The starting design is a 72-residue minibinder with four helices, set against a bacterial protein of the low molecular weight phosphatase family.

Target sequence: MKNLLFLCTGNYYRSRFCELYFNHHAQQRDLSWRADSRGLAPDITVFRNPGPLSPYSLEALQALGIRSDEKPRRPLTVYPADFLAADRIIALSRREHEPMLKAYFPSYEARVEYWEVGDIAIESPAEAVRKMIGLTEQLLSEIQTGESVEG

Starting binder sequence: NLTPNEEKVKELIREYGSKFLVWLIKRIVRENGLNDSDDEDILVRSFAKVLQKFIDEGLTVEEAFQETIDGI

Predicted complex (target, then binder):
């Protein structure tokens, strides 16, 4: 089992969508990968999120027929152990997250792959979800091809 | 010289009391092509413009602020 780590700032919206989308389809394709997600904010409680999971993520997953847990977990901050446990690490926005990685986790920044999915103040939820689906599907296809070759 | 909405935004930023949140707000303002000044009132005016799209959709200033923060 290989571990994929998605990172955004707050672990409430973008990285949670990608984790849940990836895990649903990885299970459907019988892949030997599992995703988790974390936030780069040093103190994730500063955001005072009203729930455990963004309604934008939940509604998008529901529209795709992907069920979330009855009681989803709250956002979690990333720690060094999470980087060490991961086989691949993807931060959702180079523009936003590369400076945070350089500032807070310089020892791990070289391992991080970057997408460019903007937060809600930058990119509409519809646009961001389309991007995350496309990028995650490309990733799933690459992994699926690699497992077929290895197998 | 701040509008009532801008005064509320300033109050919310101060209530959060987070240097990290201020740094994020500067990034958001800059990425929207607005002035990300170290001057608090200039930054507040710029961020209020970012929130205006949510306020135009019917959210209160507080709700627009939280919506933006929740989307990070």
């Amino acid at each position: 089992m290989k571990n994929l780590l998605f990172l955004c700032t707050g672990n409430y919206y973008r990285s949670r969508f990608c984790e849940l989308y990836f895990n649903h389809h990885a299970q459907q394709r019988d892949l030997s990968w599992r995703a988790d997600s974390r936030g780069l904010a040093p103190d994730i409680t500063v955001f005072r999120n009203p729930g455990p999971l963004s309604p934008y993520s939940l509604e998008a997953l529901q529209a795709l027929g992907i069920r979330s847990d009855e009681k989803p977990r709250r956002p979690l901050t990333v720690y060094p152990a999470d980087f060490l446990a991961a086989d691949r690490i993807i931060a959702l926005s180079r523009r936003e997250h590369e400076p945070m990685l350089k500032a807070y986790f310089p020892s791990y920044e070289a391992r991080v792959e970057y997408w460019e999915v903007g937060d809600i103040a930058i990119e509409s939820p519809a646009e961001a979800v389309r991007k995350m689906i496309g990028l995650t599907e490309q990733l799933l296809s690459e992994i699926q091809t690699g497992e077929s070759v290895e197998g | 010289n701040l509008t009532p909405n801008e005064e509320k935004v300033k109050e919310l930023i101060r209530e959060y009391g987070s240097k990290f949140l201020v740094w994020l707000i500067k990034r958001i303002v800059r990425e929207n092509g607005l002035n990300d000044s170290d001057d608090e009132d200039i930054l507040v005016r710029s961020f209020a413009k970012v929130l205006q799209k949510f306020i135009d959709e019917g959210l209160t200033v507080e709700e627009a602020f939280q919506e933006t923060i929740d989307g990070i």

Helices 2 and 4 make most of the contacts. On helix 2, Phe20 nestles among the target's Thr9, Ala41, Pro42, Phe47, Met100 and Tyr104, while Arg27 reaches an acidic patch. Helix 4 runs past target Tyr12, Phe47, Asn49 and Tyr56, and helices 1 and 3 add contacts around target Arg48 and Ile120, respectively. All structures and outcomes here are computed, with each verdict resting on a predicted interface score and none on an experiment.

## Trial 1: Arg27Lys

Can one positive side chain replace another, with Arg27Lys on helix 2? Predicted binding is greatly reduced, and the starting design stays. Arginine lies against target Glu96 and forms salt bridges with it and target Asp119, whereas the lysine variant cannot be placed reliably. Arginine's broad guanidinium group may span the two acids in a way that a single amine cannot.

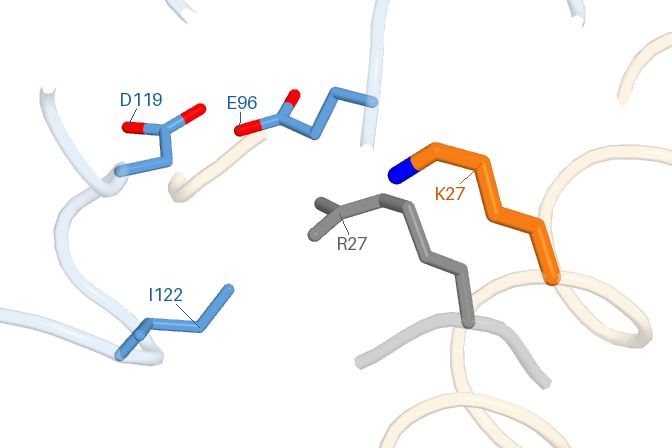
Arg27Lys near target Glu96, Asp119 and Ile122, with the old side chain in gray, the new one in orange and target residues in blue. Here and below, any dashes link polar atoms that lie close in one sampled model; the text follows the consensus of the predictions, so the two can differ.

## Trial 2: Arg27Lys and Lys53Phe

What if Arg27Lys comes with Lys53Phe on helix 3? The pair is far inferior to the starting design by the score. Besides removing the arginine, it gives up the amine that hydrogen bonds to the backbone of target Ala121. No dependable pose emerges, so the phenylalanine's own effect is unknown.

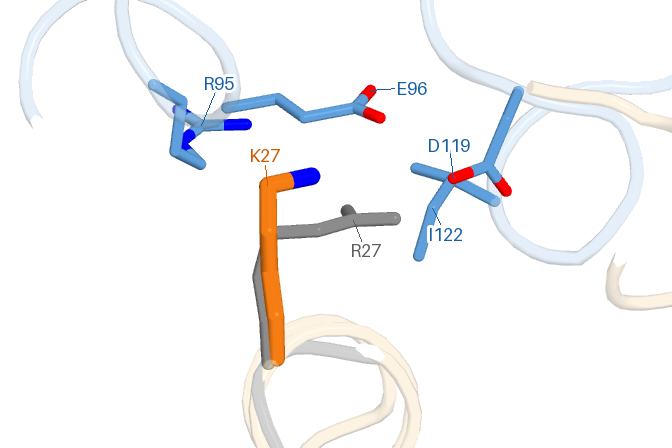
Arg27Lys, with the variant laid onto the earlier pose, beside target Arg95, Glu96, Asp119 and Ile122.

## Trial 3: Thr68Val

How does the design respond to Thr68Val on helix 4? Predicted affinity rises, making this the best design so far. Threonine only grazes target Ile120 and Ala121, while valine settles against Ala121. The swap trades a hydroxyl for a methyl at nearly the same size, which probably suits this nonpolar stretch of loop.

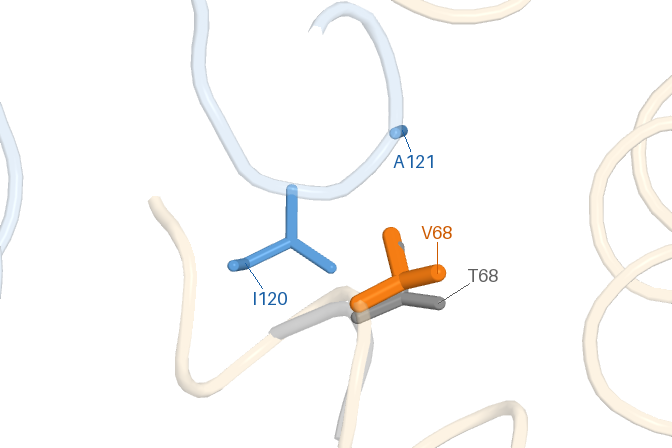
Thr68Val beside target Ile120 and Ala121.

## Trial 4: Leu24Asp

What does Leu24Asp do on helix 2? Predicted affinity falls sharply, and the swap is dropped. Leucine rests against target Thr9 and Phe47, but with aspartate the binder has no reliable placement. A plausible cause is the cost of pulling a short, charged side chain out of water to sit beside an aromatic ring.

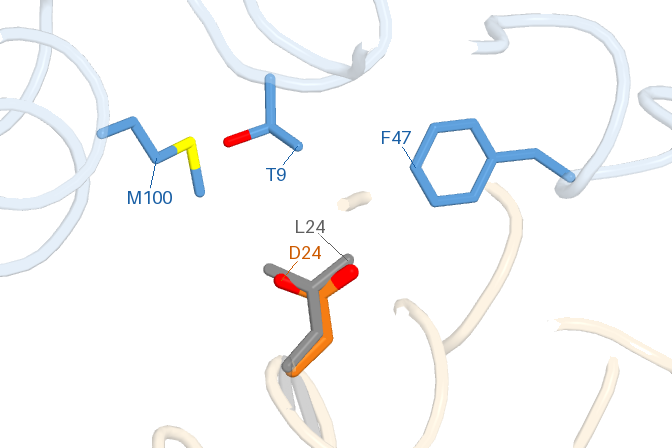
Leu24Asp, overlaid on the earlier pose, with target Thr9, Phe47 and Met100.

## Trial 5: Glu15Asp and Trp23Tyr

What happens when two side chains shrink, through Glu15Asp on helix 1 and Trp23Tyr on helix 2? Predicted binding is improved, and both swaps join Val68 in the best design so far.

Where Glu15 hardly meets target Arg48, Asp15 forms a salt bridge and a backbone hydrogen bond with it. Tyr23 only brushes target Pro99 and Met100, which tryptophan presses against. Elsewhere, binder Ile28 and Glu31 pick up packing with target Ala121 and Ile122, respectively. The salt bridge is an appealing explanation, but neither swap is tested alone.

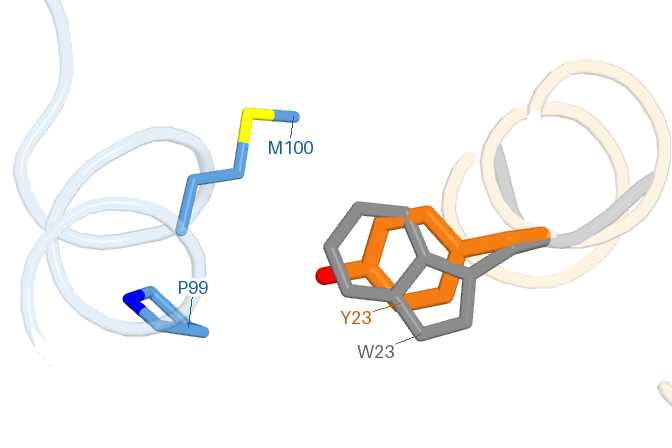
Trp23Tyr beside target Pro99 and Met100.

## Trial 6: Asp15Glu and Ile72Tyr

What comes of pairing Asp15Glu with Ile72Tyr at the binder's C-terminus? Predicted binding is greatly reduced, and neither swap stays. Beforehand, Asp15 pairs with target Arg48, and Ile72 lies against target Thr9 and Phe47 with a backbone hydrogen bond to target Arg14. Afterward, the pose is too uncertain to read. Tyrosine may be too bulky here, though the loss of Asp15 could also matter.

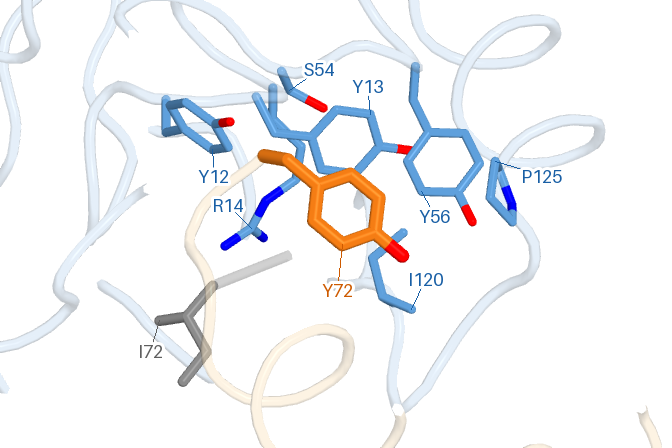
Ile72Tyr, overlaid on the earlier pose, among target Tyr12, Tyr13, Arg14, Tyr56 and Ile120.

## Trial 7: Ile72Ser

How does a small polar residue fare there, with Ile72Ser alone? It is far inferior by the score, so isoleucine stays. Serine keeps contact with target Thr9, Phe47 and Arg14, and even adds backbone hydrogen bonds with target Thr9, Gly10 and Asp119. However, binder Asp15 loses its backbone hydrogen bond to target Arg48, and binder Ile28 comes away from target Ala121. The added bonds apparently cannot repay these losses and the missing hydrophobic bulk.

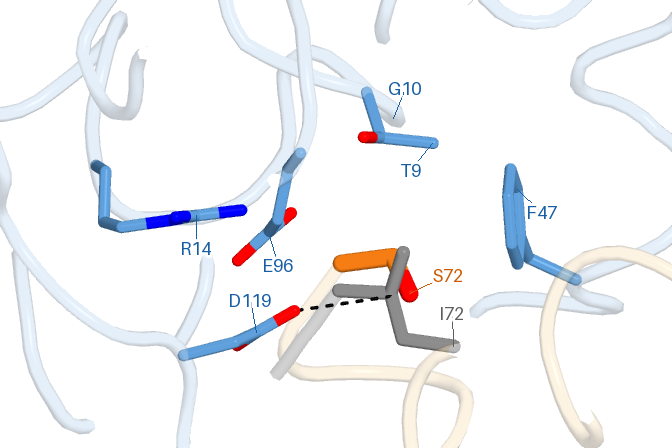
Ile72Ser with target Thr9, Gly10, Arg14, Phe47 and Asp119.

## Trial 8: Glu67Phe and Ile69Val

Which way do Glu67Phe and Ile69Val, both on helix 4, move the design? Predicted affinity falls, and the pair is set aside. Phe67 lies against target Tyr56 and Ile120 but cannot make glutamate's hydrogen bond to that tyrosine. Val69 still meets target Phe47, with one carbon fewer. Either the lost bond or the smaller side chain could be responsible.

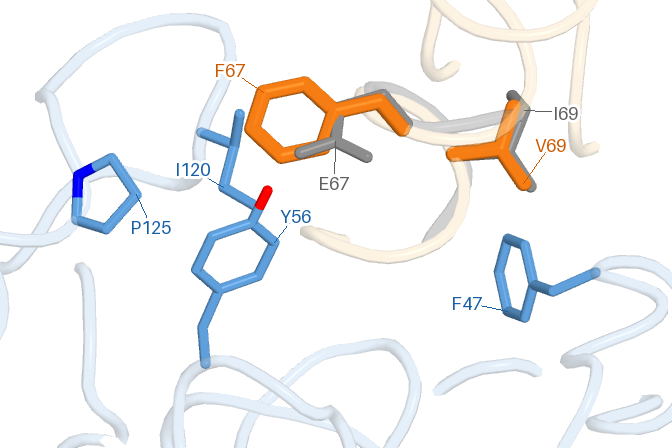
Glu67Phe and Ile69Val with target Phe47, Tyr56, Ile120 and Pro125.

## Trial 9: Tyr23Trp and Asp70Glu

What if Tyr23Trp brings back tryptophan while Asp70Glu lengthens an acid on helix 4? Predicted affinity falls steeply, so neither is kept. Trp23 again presses against target Pro99 and Met100. Glu70 stays against target Tyr12 and reaches target Pro50, but lacks aspartate's hydrogen bond to target Asn49. Binder Ile28 also loses its packing with target Ala121. Position 70 may need the shorter reach, although the two swaps cannot be separated.

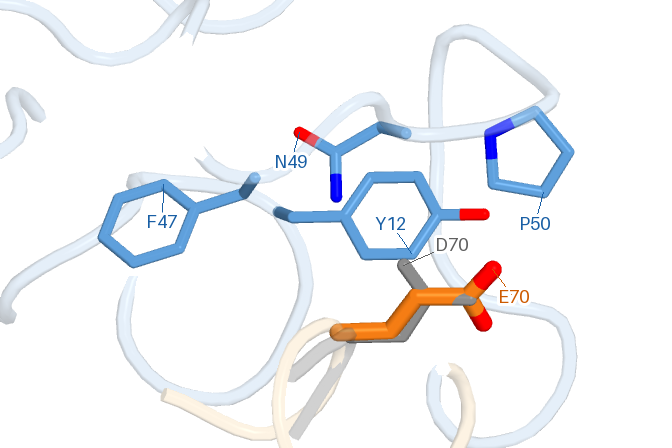
Asp70Glu among target Tyr12, Phe47, Asn49 and Pro50.

## Trial 10: Leu24Ser and Arg27Glu

How does helix 2 take Leu24Ser together with Arg27Glu? Predicted binding is reduced, and both are discarded. Ser24 keeps only a faint touch on target Phe47, and Glu27 gives up both salt bridges and merely skims target Arg95. Binder Phe20 and Leu21 gain packing against target Phe47, which may cushion the loss. The setback is milder than that of Arg27Lys in the starting design, so charge at position 27 seems to be only part of the story.

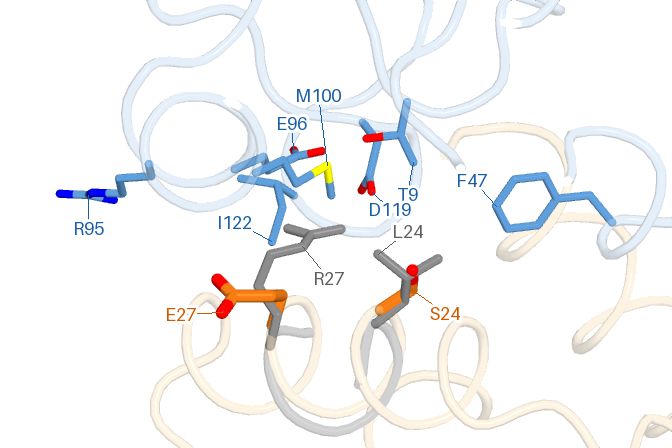
Leu24Ser and Arg27Glu with target Thr9, Phe47, Arg95, Glu96 and Asp119.

## Trial 11: Phe54Tyr and Glu67Lys

What follows from Phe54Tyr on helix 3 and Glu67Lys on helix 4? By the score, the variant is far inferior to the best design so far. Position 54 exchanges packing against target Ile120 for a hydrogen bond to its backbone. Lys67 lies against target Tyr56 and Ile120, with a backbone hydrogen bond to Tyr56 in place of glutamate's bond. The cost may lie in the lost nonpolar contact, the reversed charge or both.

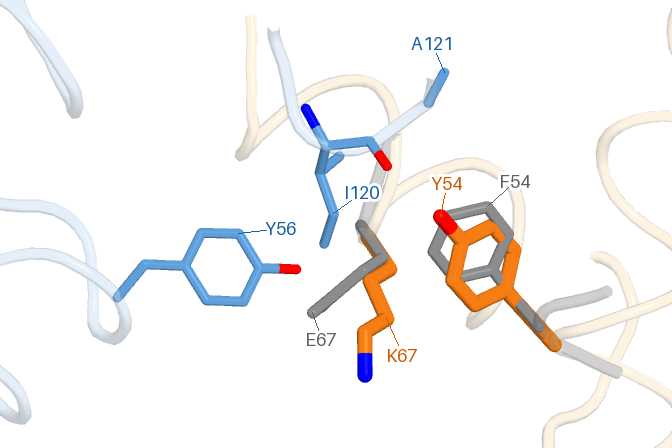
Phe54Tyr and Glu67Lys near target Tyr56, Ile120 and Ala121.

## Trial 12: Leu24Gln and Asp70Asn

What do two amides bring, with Leu24Gln and Asp70Asn? The result is superior by the score and becomes the best design so far. Gln24 gives up leucine's packing and only lightly touches target Thr9, Glu96 and Met100, while binder Phe20 gains contact with target Phe47. Asn70, like aspartate, rests against target Tyr12 and hydrogen bonds to target Asn49.

Neither swap can take sole credit. Still, position 24 appears to accept a neutral polar residue, which suggests that aspartate's charge or short reach is the trouble in trial 4.

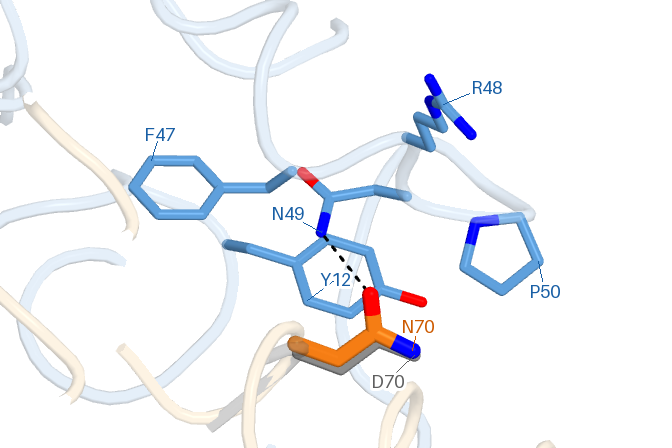
Asp70Asn with target Tyr12, Phe47, Arg48, Asn49 and Pro50.

## Trial 13: Ser18Met and Ile72Glu

How about Ser18Met, in the loop after helix 1, along with Ile72Glu? Predicted binding is severely reduced, and both are dropped. Ser18 has only a glancing contact with target Val46, whereas Ile72 sits against target Thr9 and Phe47. The variant yields no trustworthy pose. Putting a charge in isoleucine's place is a likely culprit, though methionine may contribute.

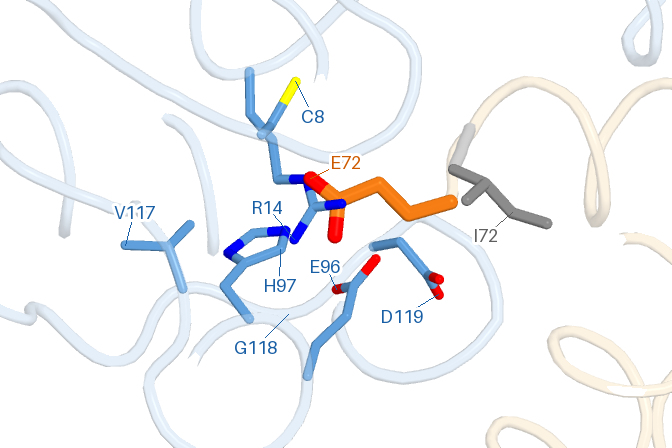
Ile72Glu, overlaid on the earlier pose, near target Cys8, Arg14, Glu96, His97 and Asp119.

## Trial 14: Val68Trp

What does a much larger side chain do, with Val68Trp? Predicted affinity falls, so valine remains. Valine fits against target Ala121, but tryptophan only skirts target Asp119, Ile120 and Ala121. Binder Ile28 and Gly71 gain contacts with that same loop, yet the position seems to prefer a compact nonpolar group.

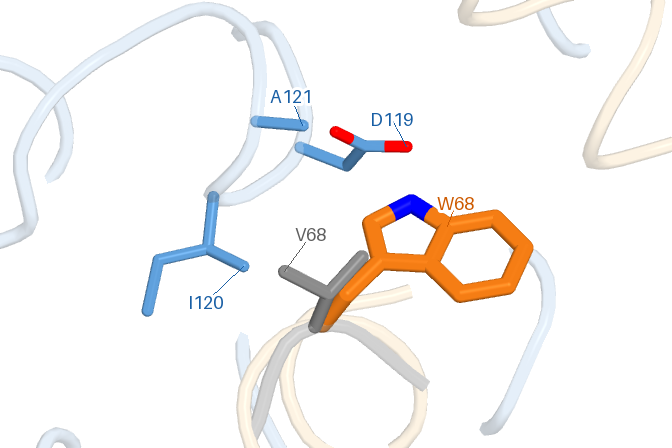
Val68Trp beside target Asp119, Ile120 and Ala121.

## Trial 15: Tyr16Glu and Ile72His

Where do Tyr16Glu on helix 1 and Ile72His leave the design? They leave it far inferior by the score and are not kept. Tyr16 lies along target Val46 and Arg48, while Glu16 scarcely reaches the arginine. His72 abandons target Thr9 and Phe47 for target Tyr12, Tyr13, Asp119 and Ile120. Binder Asp15 loses its salt bridge to target Arg48, as does binder Arg27 to target Asp119. The new contacts seem to come at the expense of more useful ones.

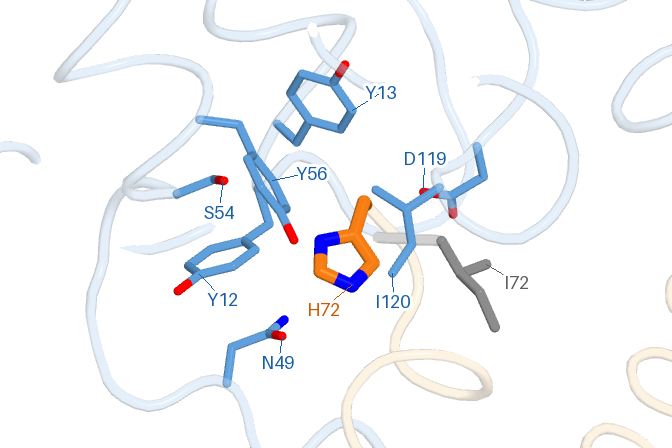
Ile72His among target Tyr12, Tyr13, Tyr56, Asp119 and Ile120.

## Trial 16: Gly71Met

What happens when Gly71Met adds a side chain at the end of helix 4? Predicted affinity falls a long way, and glycine stays. Glycine lightly touches target Tyr13, Arg14, Asp119 and Ile120, while methionine presses against target Tyr56 and Ile120. Meanwhile, binder Glu31 and Asn70 lose packing with target Ile122 and Tyr12, and binder Asn32 loses its hydrogen bond to target Ala121. Making room for methionine probably shifts the binder.

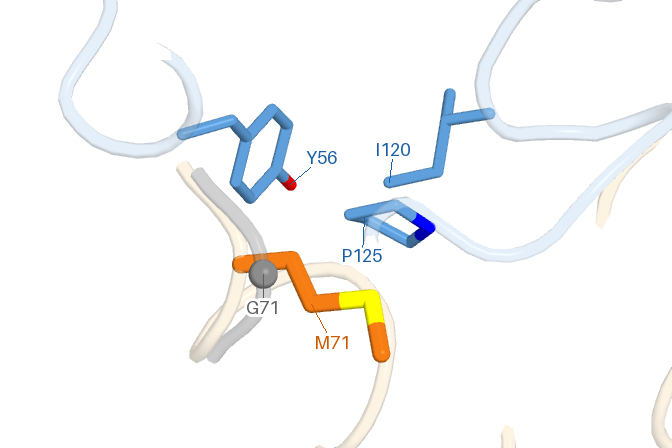
Gly71Met, with the old binder laid onto the new pose, near target Tyr56, Ile120 and Pro125.

## Trial 17: Tyr16Phe and Glu67Asp

What is the effect of Tyr16Phe with Glu67Asp? Predicted binding is essentially unchanged, and the best design so far stands. Phe16 still lies against target Arg48, though no longer against target Val46. Asp67 preserves the hydrogen bond and packing with target Tyr56 and adds contact with target Ile120. Both swaps may retain what matters, or their effects may cancel.

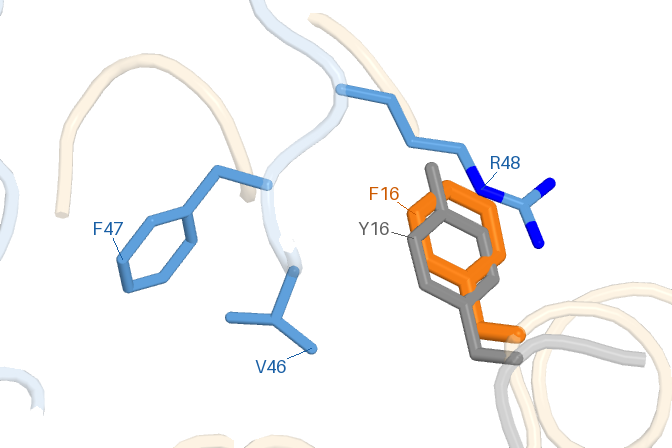
Tyr16Phe beside target Val46, Phe47 and Arg48.

## What this target wants

The best design overall comes from trial 12 and carries Glu15Asp, Trp23Tyr, Leu24Gln, Thr68Val and Asp70Asn. It is far superior to the start by the score, and its interface is predicted with confidence.

Final binder sequence: NLTPNEEKVKELIRDYGSKFLVYQIKRIVRENGLNDSDDEDILVRSFAKVLQKFIDEGLTVEEAFQEVINGI

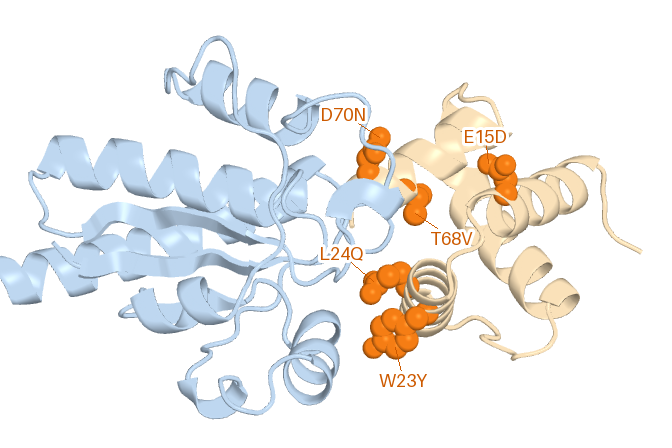
The whole final complex, with the target in pale blue, the binder in pale orange and side chains that differ from the start as orange spheres.

The predictions most directly favor arginine at binder position 27 for target Glu96 and Asp119, a compact nonpolar valine at 68 for target Ala121, glycine at 71, and isoleucine at 72 for target Thr9 and Phe47. Binder Phe20 fills a largely hydrophobic pocket, and binder Ile28, Glu31 and Asn32 hold the loop around target Ala121, though no swap tests these four.

With less certainty, since the evidence comes from paired swaps, the predictions favor aspartate at 15 and an aromatic ring at 16 for target Arg48, an acid at 67 that hydrogen bonds to target Tyr56, and a short polar residue at 70 for target Asn49. They also lean toward keeping binder Phe54 and Ile69 against target Ile120 and Phe47, while positions 23 and 24 can manage with the light contacts of tyrosine and glutamine.

They disfavor aspartate at 24, lysine at 27, bulk at 68 or 71, and every tested variant that replaces Ile72. Across this surface, they tend to prefer modest swaps that preserve the existing fit over ones that add local contacts while loosening others.